# Nanobody mutations against a Flavobacterium DUF4296 protein

The site on this DUF4296 domain-containing protein from Flavobacterium posed a mixed chemical problem. Its mostly helical surface placed glutamates and lysines beside exposed leucines, so a binder had to cover nonpolar patches without stranding the charges around them.

Target sequence: MKKIFAFVVLFFAFTMNSFAQQEEVREEIALLAKSDAKEITEYLELGDTELSDFYRLFYYKHDELSKSTNEERKAVISKSVKASIEASITPDKLKKLNTNPKLFKKLTH

Starting nanobody sequence: DVQLQASGGGSVQAGGSLRLSCVASQNISSILSMGWYRQVPGSQRERVALIAGSIIKYAGSVEGRFTISRDNAKNSIYLQMNNLKPEDSAVYYCRALDGRIYWGQGTQVTVSS

Predicted structure:
Amino acid sequence: MKKIFAFVVLFFAFTMNSFAQQEEVREEIALLAKSDAKEITEYLELGDTELSDFYRLFYYKHDELSKSTNEERKAVISKSVKASIEASITPDKLKKLNTNPKLFKKLTH
Amino acid sequence: DVQLQASGGGSVQAGGSLRLSCVASQNISSILSMGWYRQVPGSQRERVALIAGSIIKYAGSVEGRFTISRDNAKNSIYLQMNNLKPEDSAVYYCRALDGRIYWGQGTQVTVSS
């Protein structure tokens, strides 16, 4: 009885700590996504609709990268993000983005 | 794995200043999020300051008094702590998020009345 109660208390405390860490990491992912979305929309002179769409894309990027320990998987994520950026902006905006390869690399990695 | 070494703690009187340093084992330009946390015995760790990309955030209790900064050339982040109060007394930890959470060793800050 005491050992079972102690195990339940330890299990409950463990799950509370894991939940708090998960929430903190999710907040940081959101901040990183916001940073990326602000940067691309300011550089390309895009509006609030694009800002919101890019926030969701970069949330996906950072969330997936935070789960990855494999370089091959990270490369797949980067390729997918790059393709999504290219599909979501006009050819003129893409031409402008391609003139800044440091920014483009930062946004896709 | 990221290894972090925090330093710069010590004892000061209220109103004084301290500067904490955290040196990382790898190039921090690739580390997306870094910050400072503090803990008083018997309490949960509290986030004090965070750099996430271009975004900087502070705990409300330290805003205006503390400044986090990043120096990629020295592979370091800093916490400049001005106008210190007894309530700021704690063990301070440096933290990085790079696939997983990494913590540095704590450095004690003690602020006397």

All structures and outcomes were computed rather than measured, with each mutation's effect inferred from the predicted interface. Numbering ran sequentially along each chain, without an antibody scheme. Every design was built on and compared with the template, the best design up to that point.

## Ser54Asp and Lys57Asp

Ser54Asp with Lys57Asp, both in CDR2, came out behind in the prediction. Ser54 had hydrogen-bonded to target Ser35, whereas Asp54 formed a salt bridge with target Lys106 in a shifted pose. Asp57 gave up most of the lysine's packing on target Leu31. The new charge pairing apparently did not repay these losses.

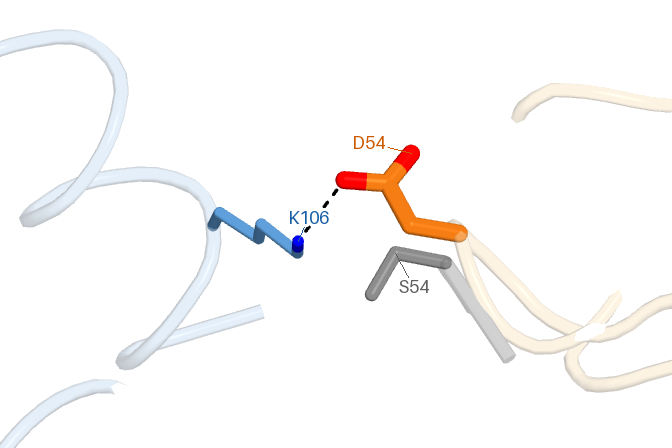
Ser54Asp near target Lys106, with the old binder laid onto the new pose; the old side chain is gray, the new one orange and target residues blue. The close-ups each come from a single predicted structure, whose polar contacts are dashed; only those that persist from model to model count as bonds in the text.

## Ile55Val and Lys57Ser

The CDR2 pair Ile55Val and Lys57Ser underperformed in silico. Ile55 had lain against target Leu31, Lys34 and Ser35, but valine reached only Leu31, which Ser57 hardly grazed. The pose moved, and the shorter side chains probably left too much of the helix uncovered.

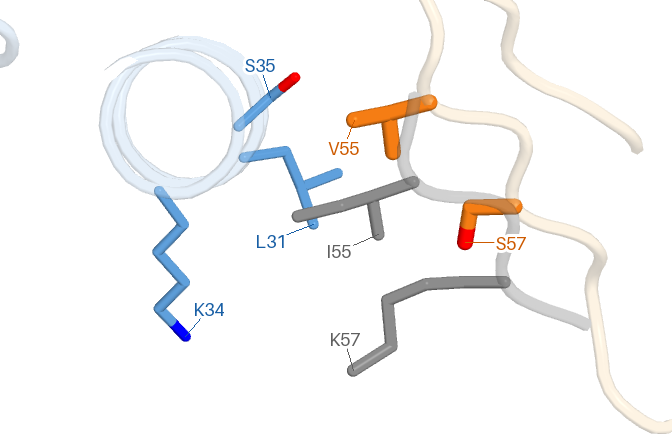
Ile55Val and Lys57Ser with target Leu31, Lys34 and Ser35.

## Leu50Val and Ser54Tyr

Combining Leu50Val and Ser54Tyr in CDR2 put the design behind in the prediction. Val50 still rested on target Glu28. Tyr54 reached target Glu39 and kept the backbone hydrogen bond to Ser35, but lost serine's side-chain bond. Framework Tyr37 also lost its hydrogen bond to target Glu24, so weaker polar anchoring may have been the cost.

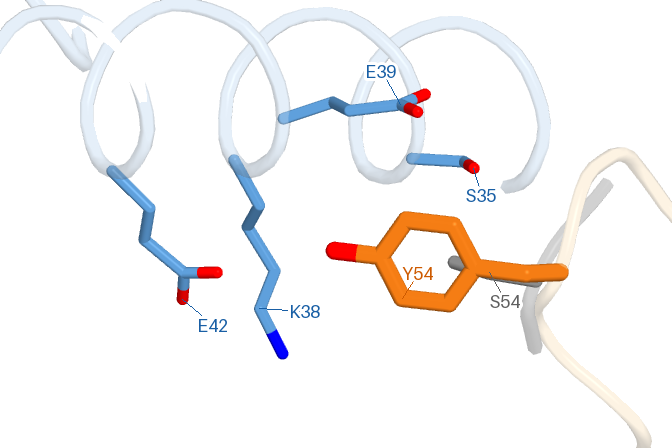
Ser54Tyr with target Ser35, Lys38, Glu39 and Glu42.

## Leu32Met and Arg95Glu

With Leu32Met in CDR1 and Arg95Glu in CDR3, the design fell far behind in the prediction. No reliable pose emerged. Binder Leu32 had made little contact, but Arg95 had formed salt bridges with target Glu24 and Glu28. Repulsion from placing a third carboxylate there was the likelier cause.

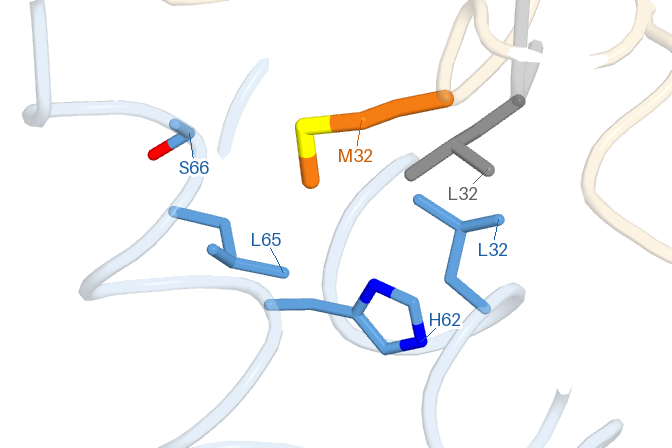
Binder Leu32Met with target Leu32, His62, Leu65 and Ser66.

## Ala52Tyr and Ser54Gln

Ala52Tyr plus Ser54Gln, in CDR2, underperformed badly in silico. The binder could not be placed with confidence. Ala52 had sat against target Leu31 and Leu32, where a ring may not have fitted, and glutamine replaced the serine that bonded to target Ser35.

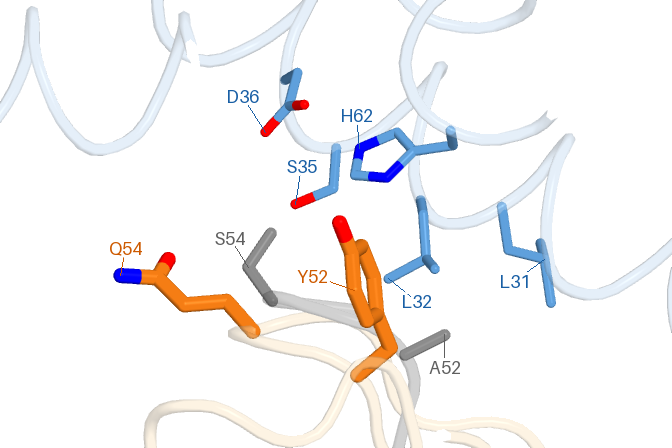
Ala52Tyr and Ser54Gln laid onto the earlier pose, with target Leu31, Leu32, Ser35, Asp36 and His62.

## Ser33Pro and Arg95Ile

Ser33Pro in CDR1 and Arg95Ile in CDR3 together came out far behind in the prediction. Both original residues had engaged target Glu28, and neither replacement could donate a side-chain hydrogen bond. Leaving that carboxylate without partners could explain why no dependable pose was found.

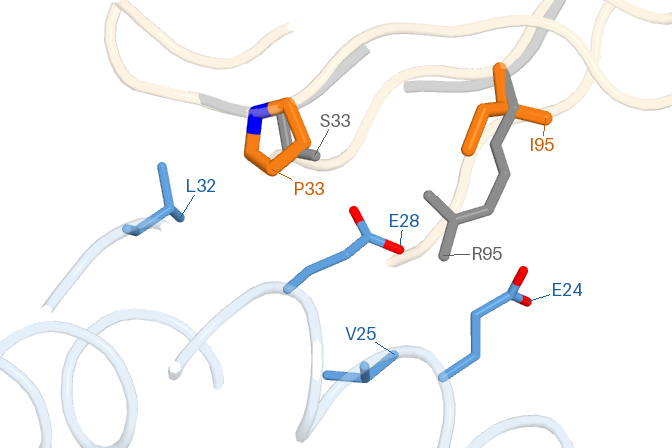
Ser33Pro and Arg95Ile laid onto the earlier pose, with target Glu24, Val25, Glu28 and Leu32.

## Leu50His and Lys57Gly

The design carrying Leu50His and Lys57Gly in CDR2 underperformed by a wide margin in silico. Its placement was uncertain. Leu50 had covered target Glu28 and Lys57 had covered Leu31, so the pair plausibly removed useful aliphatic packing from adjacent helical turns.

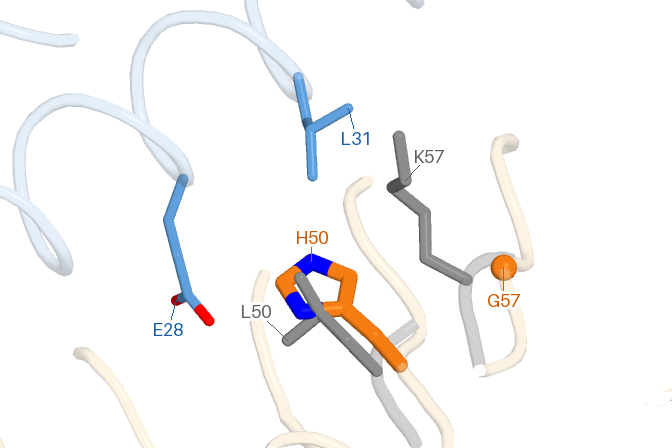
Leu50His and Lys57Gly with target Glu28 and Leu31.

## Ile55His and Arg95Tyr

Ile55His in CDR2 with Arg95Tyr in CDR3 ended up behind in the prediction. His55 touched the same target residues as isoleucine. Tyr95 packed on target Glu28 and hydrogen-bonded to it, but the salt bridges to Glu24 and Glu28 were gone. A neutral donor seemed only a partial substitute for arginine.

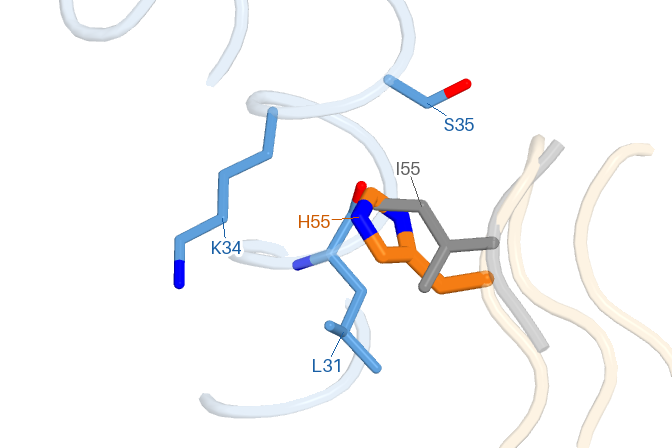
Ile55His with target Leu31, Lys34 and Ser35.

## Leu32Phe and Ile55Tyr

Leu32Phe in CDR1 and Ile55Tyr in CDR2 outperformed the template in silico. Binder Leu32 had only brushed target Leu32 and His62, whereas phenylalanine packed against both and against Leu65. Tyr55 kept isoleucine's partners. Better filling by the phenyl ring was a reasonable explanation, though neither mutation was tested alone. Both entered the template.

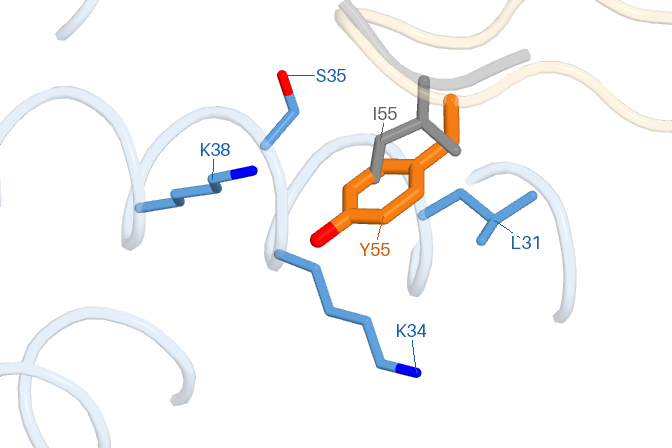
Ile55Tyr with target Leu31, Lys34, Ser35 and Lys38.

## Leu50Asn and Gly99Asn

Leu50Asn in CDR2 and Gly99Asn in CDR3 left the design far behind in the prediction. Asn99 added a main-chain hydrogen bond with target Ser66 and touched Thr69, where glycine had made little contact. However, Asn50 nearly lost touch with target Glu28, and binder Ser54 lost its bonds to Ser35. Loosening CDR2 probably outweighed the gains.

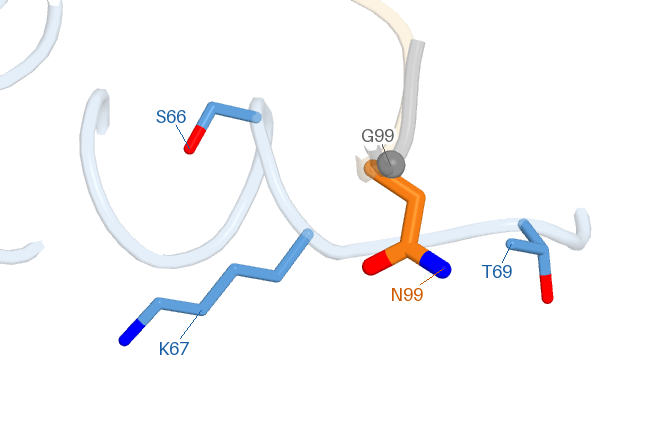
Gly99Asn with target Ser66, Lys67 and Thr69, the old binder laid onto the new pose.

## Phe32Leu and Lys57Glu

Phe32Leu in CDR1, paired with Lys57Glu in CDR2, underperformed severely in silico. No trustworthy pose remained. The pair removed the ring from target Leu32, His62 and Leu65 and reversed the charge lying over Leu31, near the target's glutamates. Either could have contributed.

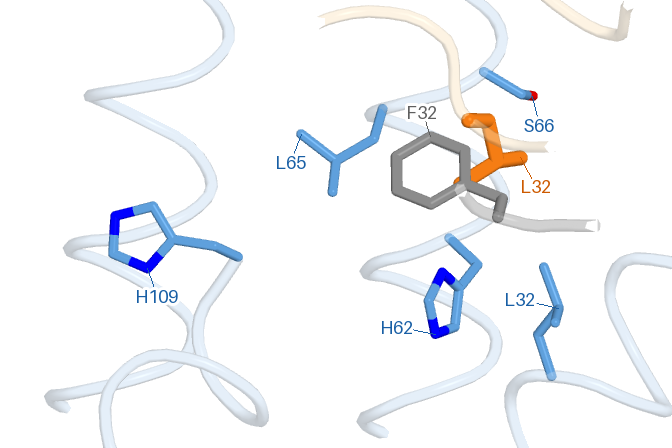
Phe32Leu with target Leu32, His62, Leu65, Ser66 and His109.

## Ser54Thr and Gly99Arg

Ser54Thr in CDR2 and Gly99Arg in CDR3 came out behind the template in the prediction. Threonine preserved serine's hydrogen bonds to target Ser35. Arg99, however, brought a positive charge close to target Lys74, and binder Phe32 lost contact with His62. Charge repulsion was a plausible cause.

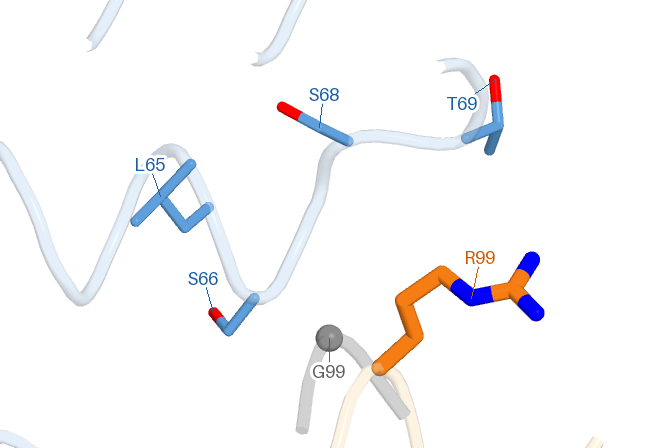
Gly99Arg with target Leu65, Ser66, Ser68 and Thr69.

## Gly53Tyr and Ile101Val

Gly53Tyr in CDR2 with Ile101Val in CDR3 came out ahead in the prediction. Glycine had scarcely met the target, while Tyr53 packed on its Lys106 and His109. Val101 rested on target Gln21, where isoleucine had only skimmed Val25. The pose shifted, costing binder Ser54 its backbone bond to Ser35 but bringing Phe32 against target Ile29 and Ser66. The broader coverage may have helped, and both mutations were carried forward.

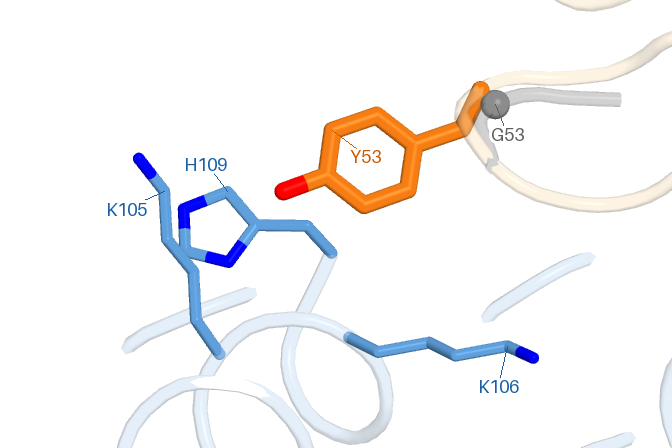
Gly53Tyr with target Lys105, Lys106 and His109, the old binder laid onto the new pose.

## Tyr53Arg and Asp98Tyr

In silico, Tyr53Arg in CDR2 with Asp98Tyr in CDR3 outperformed the template. Arg53 traded the ring's packing for hydrogen bonds to target His62 and the His109 backbone. Asp98 had made only glancing contacts, but Tyr98 packed on target Thr69 and bonded to its backbone. Both long donors appeared to suit the target's loops, though their contributions were not separated. This design became the template.

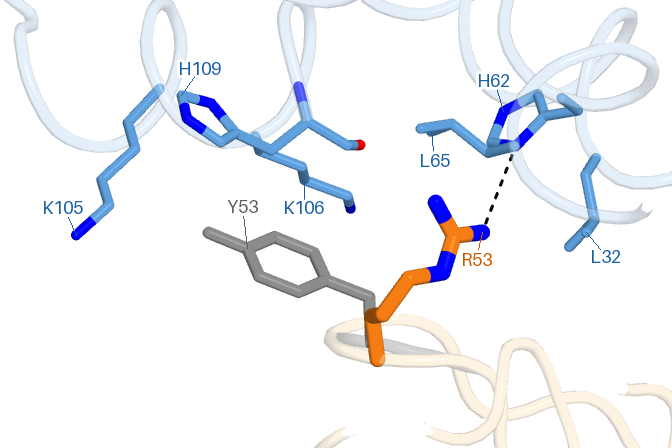
Tyr53Arg with target Leu32, His62, Leu65, Lys105, Lys106 and His109.

## Tyr55Ile and Tyr98Leu

Tyr55Ile in CDR2 and Tyr98Leu in CDR3 dropped the design far behind in the prediction. By then Tyr55 lay among target Leu32, Asp36, His62 and Lys106, hydrogen-bonding to Asp36, Lys61 and the Lys106 backbone. Isoleucine reached only Leu31 and Leu32. Leu98 still touched target Thr69 but lost the hydrogen bond. Nonpolar packing alone seemed insufficient.

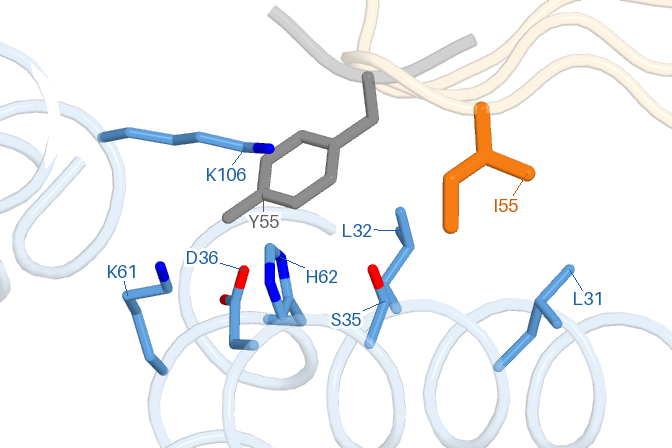
Tyr55Ile with target Leu31, Leu32, Ser35, Asp36, Lys61, His62 and Lys106.

## Tyr55Leu and Leu97Tyr

Tyr55Leu in CDR2 plus Leu97Tyr in CDR3 underperformed heavily in silico. Tyr97 kept leucine's contacts with target Val25 and Ser66. Leu55, like isoleucine, touched only target Leu31 and Leu32, and binder Arg53 again lost its bond to His62. The repeated pattern pointed to the loss of Tyr55.

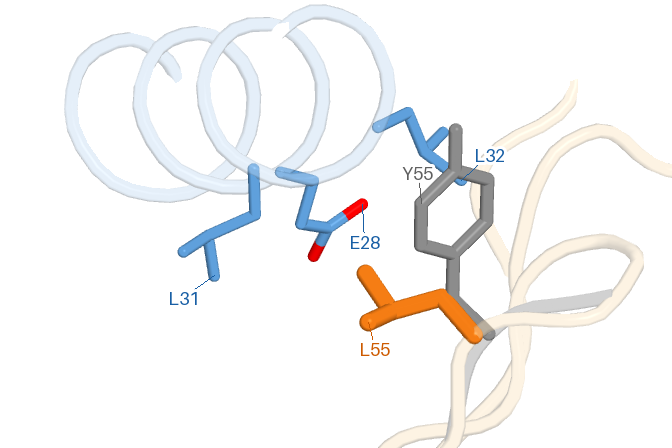
Tyr55Leu with target Glu28, Leu31 and Leu32, the old binder laid onto the new pose.

## The best design and what the target favored

The best design carried Leu32Phe, Gly53Arg, Ile55Tyr, Asp98Tyr and Ile101Val. It came out far ahead of the starting nanobody in the prediction, with a confidently modelled interface.

Final sequence: DVQLQASGGGSVQAGGSLRLSCVASQNISSIFSMGWYRQVPGSQRERVALIARSYIKYAGSVEGRFTISRDNAKNSIYLQMNNLKPEDSAVYYCRALYGRVYWGQGTQVTVSS

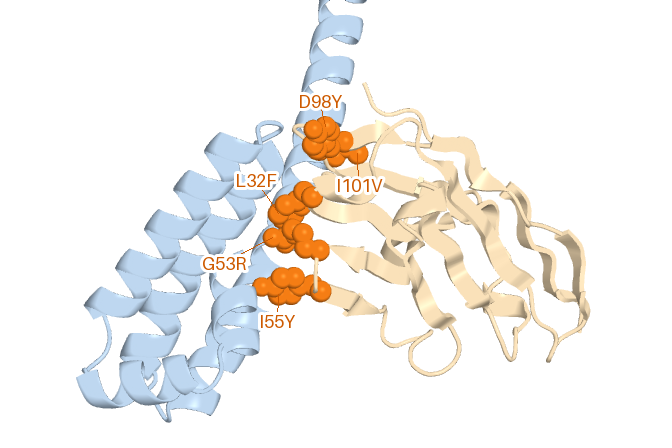
The final complex, with the target pale blue, the binder pale orange and side chains that differ from the start as orange spheres.

Since mutations came in pairs, preferences at single positions remained inferences. The predictions favored a positive charge and hydrogen-bond donors facing target Glu24 and Glu28, supplied by binder Arg95, Arg47, Ser33 and Tyr37. They favored an aromatic ring at binder position 32, against target Ile29, Leu32, His62 and Leu65. Long side chains able to hydrogen-bond completed the interface: Tyr55 toward target Asp36, Lys61 and Lys106, Arg53 toward His62 and His109, and Tyr98 toward Thr69.

On the binder, the predictions also favored keeping Leu50 over target Glu28, Lys57 over Leu31, and small residues at 52, 54 and 99. They argued against removing the positive charge at 95, placing an acidic or short residue at 57, putting arginine at 99 near target Lys74, or making position 55 aliphatic once its tyrosine had found polar partners.